Student: What is the target, and where is its site?

Tutor: It is the cold shock-like protein CspC from Escherichia coli. The site is a face of strands rich in aromatic residues, bordered by lysine-bearing loops and a short helix.

Student: The target sequence is: AKIKGQVKWFNESKGFGFITPADGSKDVFVHFSAIQGNGFKTLAEGQNVEFEIQDGQKGPAAVNVTAI

The binder, a nanobody, starts as: QVQLQESGGGLVQAGGSLRLSCTTSGFTDGIRVDSWFRQAPGEEREFVGAIFDLDGSTDYADSVEGRFTISRDNAKNTFYLQMNSLKTEDTAVYYCARDEFEYRPDGEWEFTEVWGQGTQVTVSS

Predicted starting complex, target first:
């Protein structure tokens, strides 16, 4: 299910960062390839987002990230 | 601790090609992003491109898009920058870097950034 959160930081040059979920769960890794939307491939610090968490062997990562 | 070493720099004529290598050593099991940066005299270090280890996706600076390609050989612990159609404006010291994100059992992320020493690329007219 999609949850809400806020971008903690995002390195626009390298295309990665972290999202802090609004429900208080631990920070989630985000890569630019997970960002939805036409032409939108970056995130700004503090931006509100909706996303899903995909648990992997290397830790939780955001998928289907949408700016809101 | 991860260590990075660039090689393959040198002098090349404009229009030519050059391939840089970045050999990595050390043991890691995190999410890895391998990247290239460059710095010309009197300028700030500039992003060139990156490759993401989980899906192989790449991202490049506009100034090099279509001319430079990053690739990886995990068996050799090496990633590369293939530079084609070189211009005098590409003259710089090129640095490789690794960003690594390790998810710890306590739910915290550990972030490590490591840089190589740099290799000179000089493009003559």
């Amino acid at each position: 299910a999609k949850i809400k959160g806020q971008v903690k930081w995002f390195n626009e040059s390298k295309g990665f960062g972290f999202i802090t979920p609004a429900d208080g769960s631990k920070d989630v890794f985000v890569h630019f390839s997970a960002i939805q939307g036409n032409g939108f491939k970056t995130l700004a610090e503090g931006q509100n987002v909706e996303f899903e968490i995909q648990d992997g062997q290397k830790g939780p990562a955001a998928v289907n990230v949408t700016a809101i | 601790q991860v260590q990075l070493q660039e090689s393959g720099g040198g002098l090349v004529q404009a229009g030519g090609s050059l391939r840089l290598s970045c050999t990595t050593s050390g043991f890691t099991d995190g999410i890895r992003v391998d990247s290239w940066f460059r710095q010309a005299p009197g300028e700030e270090r500039e992003f060139v491109g990156a490759i993401f280890d989980l899906d192989g996706s790449t991202d490049y600076a506009d100034s090099v898009e279509g001319r430079f390609t990053i690739s990886r050989d995990n068996a050799k612990n090496t990633f590369y920058l293939q530079m084609n159609s070189l211009k005098t404006e590409d003259t710089a010291v090129y640095y490789c870097a690794r960003d690594e994100f390790e998810y710890r059992p306590d739910g915290e992320w550990e972030f490590t950034e490591v840089w190589g020493q740099g290799t000179q690329v000089t493009v003559s007219s």

How should I read the trials?

Tutor: All structures and binding effects are predictions from modelled interfaces, not measurements. Each trial is compared with the template, the best design so far. Numbering runs sequentially along each chain, without an antibody scheme.

Student: In the binder's CDR3, Glu102 has no stable contact with the target. What does E102I do?

Tutor: Predicted affinity is about the same, so the template stays. Isoleucine finds no partner either, which probably explains the indifference.

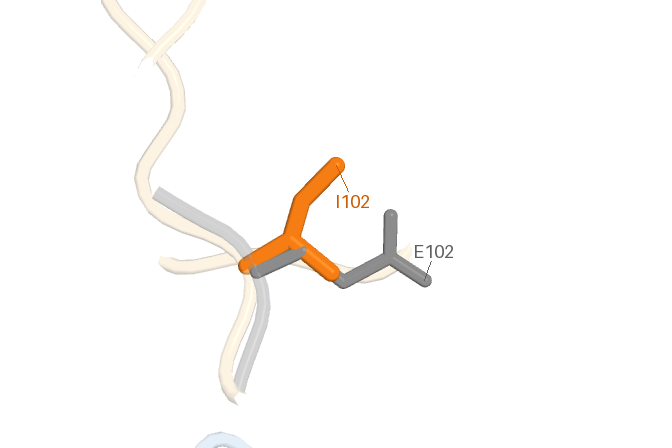
E102I, with the old side chain gray and the new one orange; target residues, blue in close-ups, are too distant to appear here. Only one of the repeated predictions is pictured each time, with dashes for its possible hydrogen bonds; only those that persist from model to model count as bonds in the text.

Student: Its neighbor Tyr103 rests against the target's Gly59 and Pro60. What about Y103W?

Tutor: It performs similarly in silico and is dropped. Tryptophan keeps both contacts and reaches target Lys26, but the smaller ring apparently suffices.

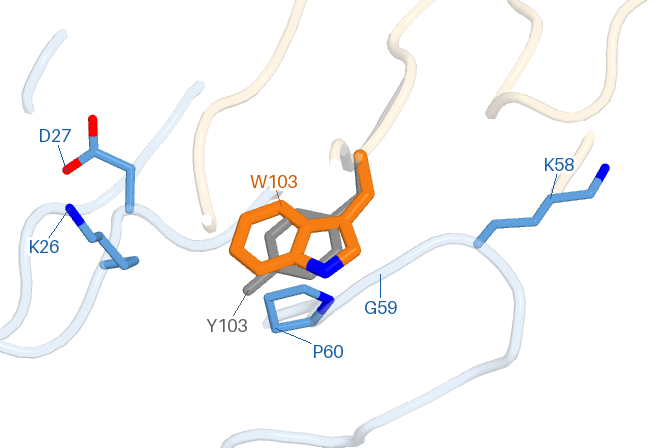
Y103W beside target Lys26, Gly59 and Pro60.

Student: CDR2's Phe52 lies against target Phe29 and His31. How does F52L fare?

Tutor: This swap is expected to enhance affinity and enters the template. Leucine touches the same two residues, while binder Asp55 loses its hydrogen bond to target Ser33. The contacts don't explain the gain.

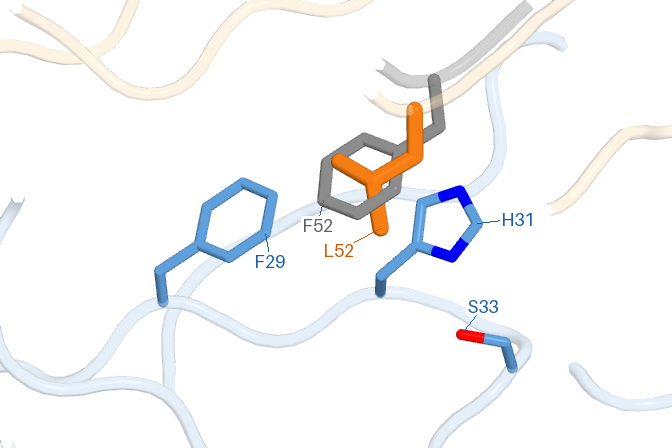
F52L with target Phe29, His31 and Ser33.

Student: What about D29S, R32S, R104N and D106N together? In CDR1, Asp29 grazes target Lys58 and Arg32 sits near that like charge. In CDR3, Arg104 has no regular partner and Asp106 brushes target Lys26.

Tutor: Expected affinity hardly moves, and none is kept. Ser32 removes the charge opposition, but binder Ile31 and Phe37 lose contact with target Lys58 and Lys14, respectively. The effects may cancel or simply be small.

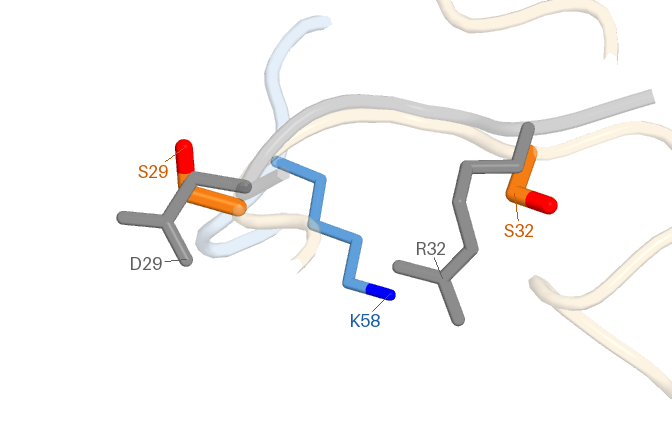
D29S and R32S near target Lys58.

Student: Ile31 in CDR1 touches target Phe29 and Lys58. What happens with I31Y?

Tutor: It ties with the template in silico and is set aside. Tyrosine additionally reaches target Gly59 and Ala61, hydrogen bonding to the Gly59 backbone. Binder Asp53 loses its salt bridge to Lys58, however, possibly offsetting that.

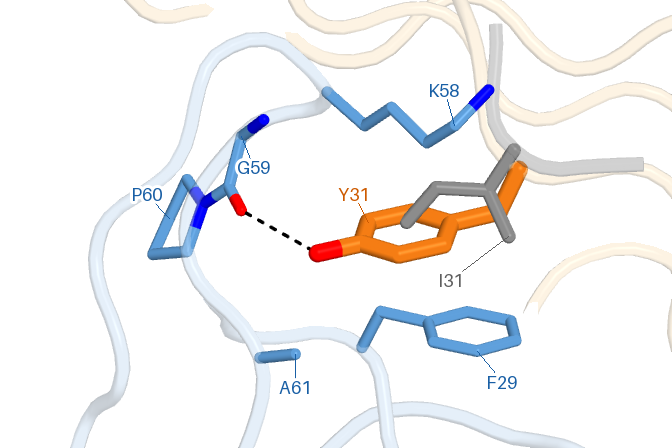
I31Y with target Phe29, Lys58, Gly59 and Ala61.

Student: And D29S, R32L, D53W and E102I? Binder Asp53 makes that bridge, Asp29 and Arg32 lie near the same lysine, and Glu102 is unengaged.

Tutor: Predicted affinity holds level, so the template stands. Trp53 finds no lasting contact, while binder Asp59 gains a salt bridge to target Lys41 and binder Ser57 a hydrogen bond to target Ser33. These, with the arginine's removal, may compensate.

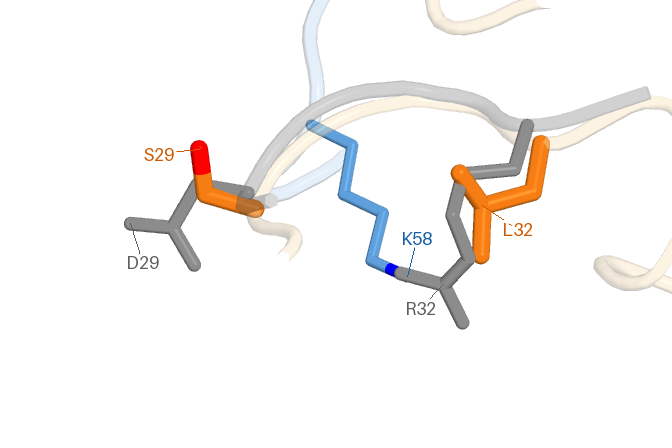
D29S and R32L beside target Lys58.

Student: What of I31Y, D53E and F101L? Binder Ile31 and Asp53 meet the target as before, and CDR3's Phe101 sits on target Trp9, Phe16, Phe18 and Phe29.

Tutor: The trio outperforms in silico and is carried forward. Tyr31 again bonds to the target's Gly59 backbone, and Glu53 only grazes Lys58. Leu101 keeps the three phenylalanines but loses Trp9, suggesting that an aliphatic side chain can cover this hydrophobic patch. No single swap can take the credit.

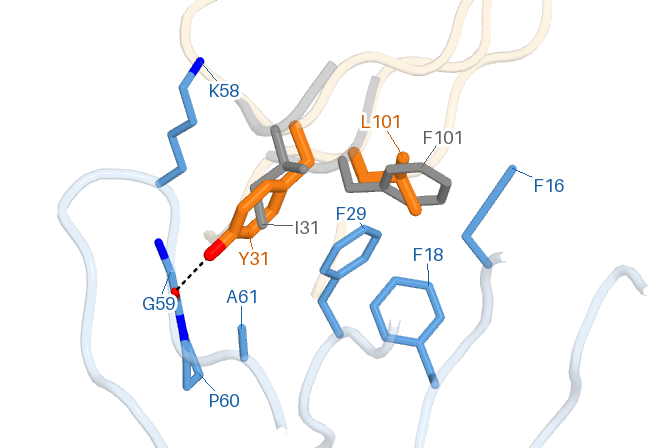
F101L and I31Y with target Phe16, Phe18, Phe29, Lys58 and Gly59.

Student: Binder Leu52 now touches only target His31. What does the reversal L52F do?

Tutor: It makes little computed difference, so leucine stays. The ring regains target Phe29, while binder Leu54 loses target Lys58. Leucine's earlier advantage seems to depend on the surrounding residues.

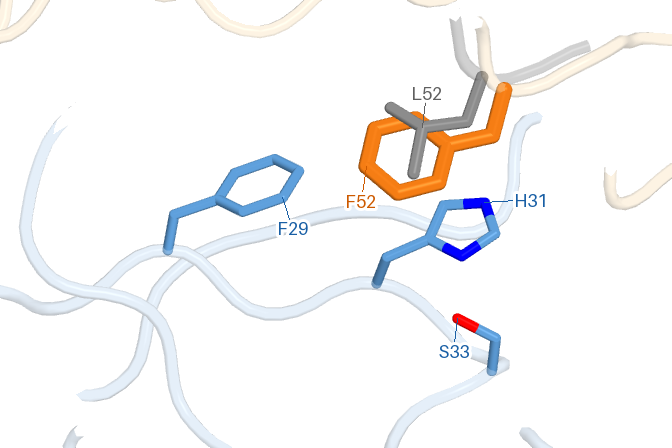
L52F with target Phe29, His31 and Ser33.

Student: CDR3's Glu100 has no consistent target contact. What about E100R?

Tutor: Affinity is expected to stay much the same, and the swap is dropped. Arginine is equally unengaged, probably why reversing the charge matters little.

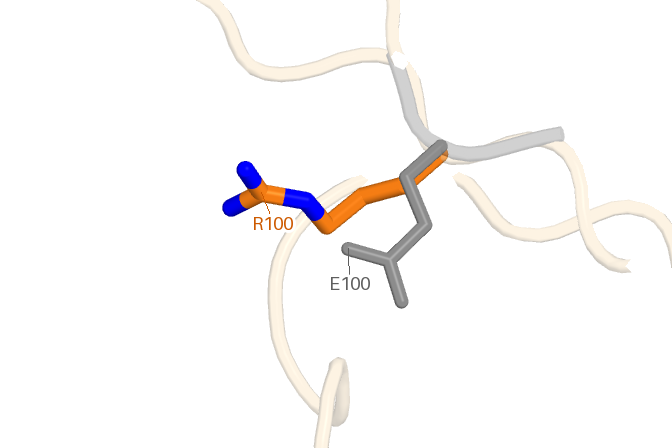
E100R, with no target residue near enough to draw.

Student: Consider Y31L, T58V, D59V and G107E. Binder Tyr31 contacts target Phe29, Lys58 and Gly59. In CDR2, Thr58 skims target Phe32 and Asp59 leans on it, while CDR3's Gly107 brushes target Lys26.

Tutor: This set is expected to reduce affinity and is discarded. Val59 adds target Phe40, but Leu31 cannot make tyrosine's hydrogen bond, and binder Leu101 leaves target Phe29. Those losses may contribute, though no swap is isolated.

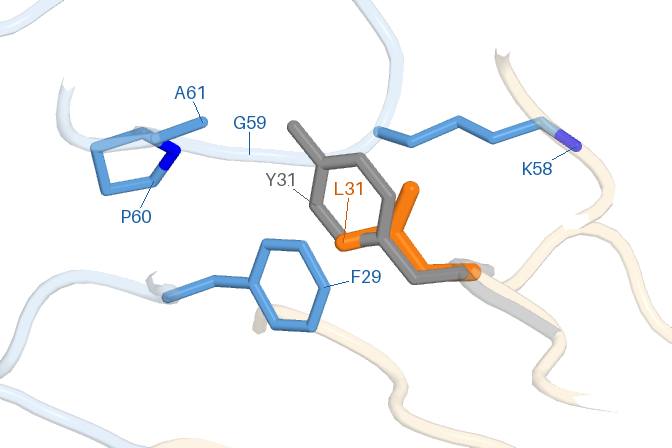
Y31L with target Phe29, Lys58 and Gly59.

Student: How about R32L, V33I, L52F and T112Y? Binder Arg32 is near target Lys58, Val33 in CDR1 touches target Phe16, Leu52 touches target His31, and Thr112 in CDR3 lacks a partner.

Tutor: The combination slightly outperforms in silico and becomes the template. Ile33 and Phe52 each add target Phe29, while Leu32 and Tyr112 make no stable contact. Fuller hydrophobic coverage and less charge repulsion could both help.

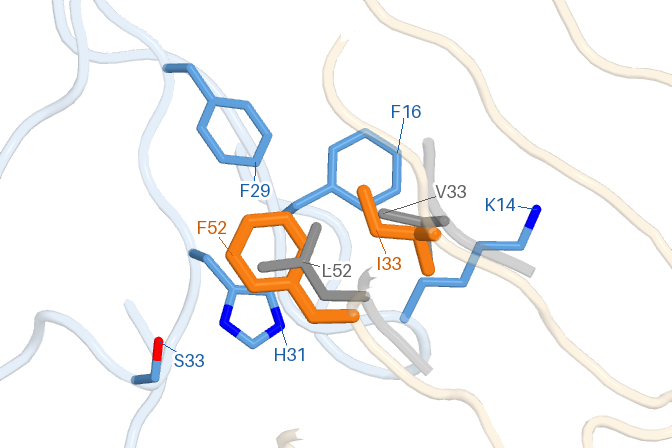
V33I and L52F with target Phe16, Phe29 and His31.

Student: Binder Thr58 still only skims target Phe32. What does T58W give?

Tutor: It underperforms in silico, so threonine remains. Tryptophan gains no firmer contact, while binder Ser57 loses target Phe32 and binder Phe47 loses target Lys14. The bulk may disturb the neighboring fit.

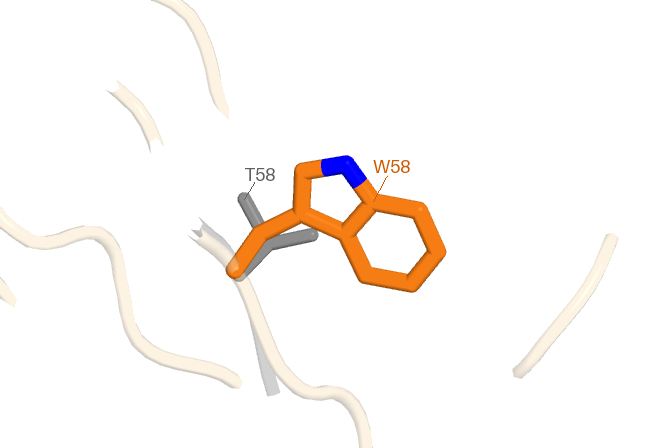
T58W, with no target residue close enough to show.

Student: Phe111 in CDR3 rests on target Phe16. And F111H?

Tutor: Histidine is expected to enhance affinity and joins the template. Its smaller, more polar ring touches the same Phe16, so the contacts leave the gain unexplained.

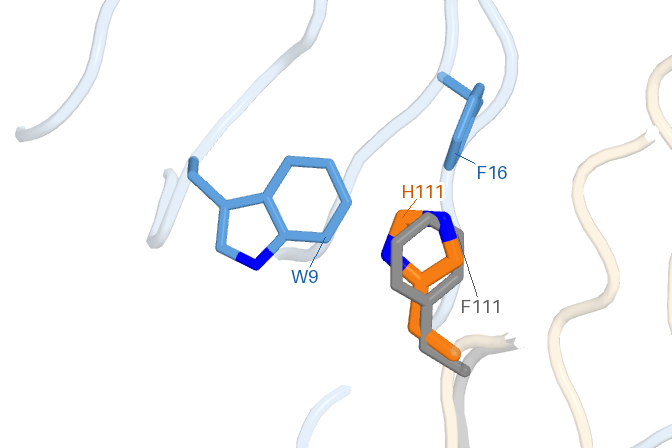
F111H beside target Trp9 and Phe16.

Student: What about D29E, F52H, D55Q and H111L? Binder Asp29 grazes target Lys58, Phe52 meets target Phe29 and His31, Asp55 hydrogen bonds to target Ser33, and His111 touches target Phe16.

Tutor: In silico it underperforms by a wide margin, and the template stays. Gln55 keeps its bond. His52 hydrogen bonds to target His31 and the Lys14 backbone, but both it and binder Ile33 lose target Phe29. Leu111 trades target Phe16 for Trp9 and Phe18. Reduced coverage of Phe29 and Phe16 may outweigh the new bonds, though the swaps cannot be separated.

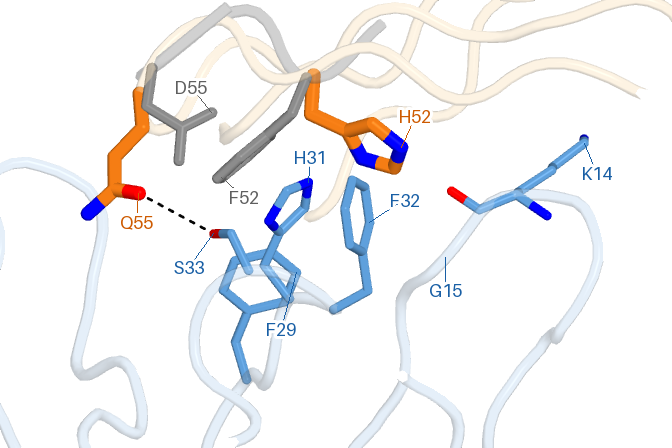
F52H and D55Q with target Lys14, Phe29, His31 and Ser33.

Student: Which design is best overall?

Tutor: The one carrying I31Y, R32L, V33I, D53E, F101L, F111H and T112Y. It far outperforms the start in silico, with a confidently predicted interface.

Its sequence is: QVQLQESGGGLVQAGGSLRLSCTTSGFTDGYLIDSWFRQAPGEEREFVGAIFELDGSTDYADSVEGRFTISRDNAKNTFYLQMNSLKTEDTAVYYCARDELEYRPDGEWEHYEVWGQGTQVTVSS

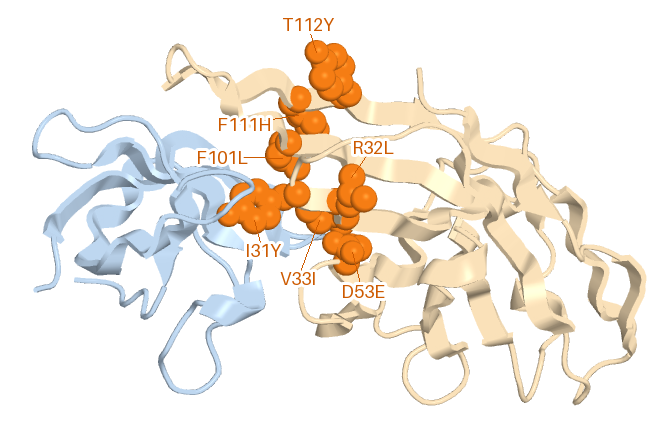
The final complex, with the target pale blue, the binder pale orange and side chains that differ from the start as orange spheres.

Student: So what does this target want from a binder?

Tutor: The predictions favor hydrophobic cover over target Phe16, Phe18 and Phe29, supplied by binder Tyr31, Ile33, Phe52, Leu101 and Trp109. Leucine also serves at 52, and histidine is preferred to phenylalanine at 111. An aromatic residue at 103 covers target Gly59 and Pro60.

Around that core, they favor hydrogen bonds from Tyr31 and Trp109 to the target backbone, and acids facing lysines: binder Asp99 and Glu113 pair with target Lys14, and in the final model Glu53 pairs with target Lys58. They offer little for swaps at the unengaged binder positions 100 and 102. They disfavor tryptophan at binder position 58, and combinations that give up Tyr31's hydrogen bond or pull several side chains off the central phenylalanines.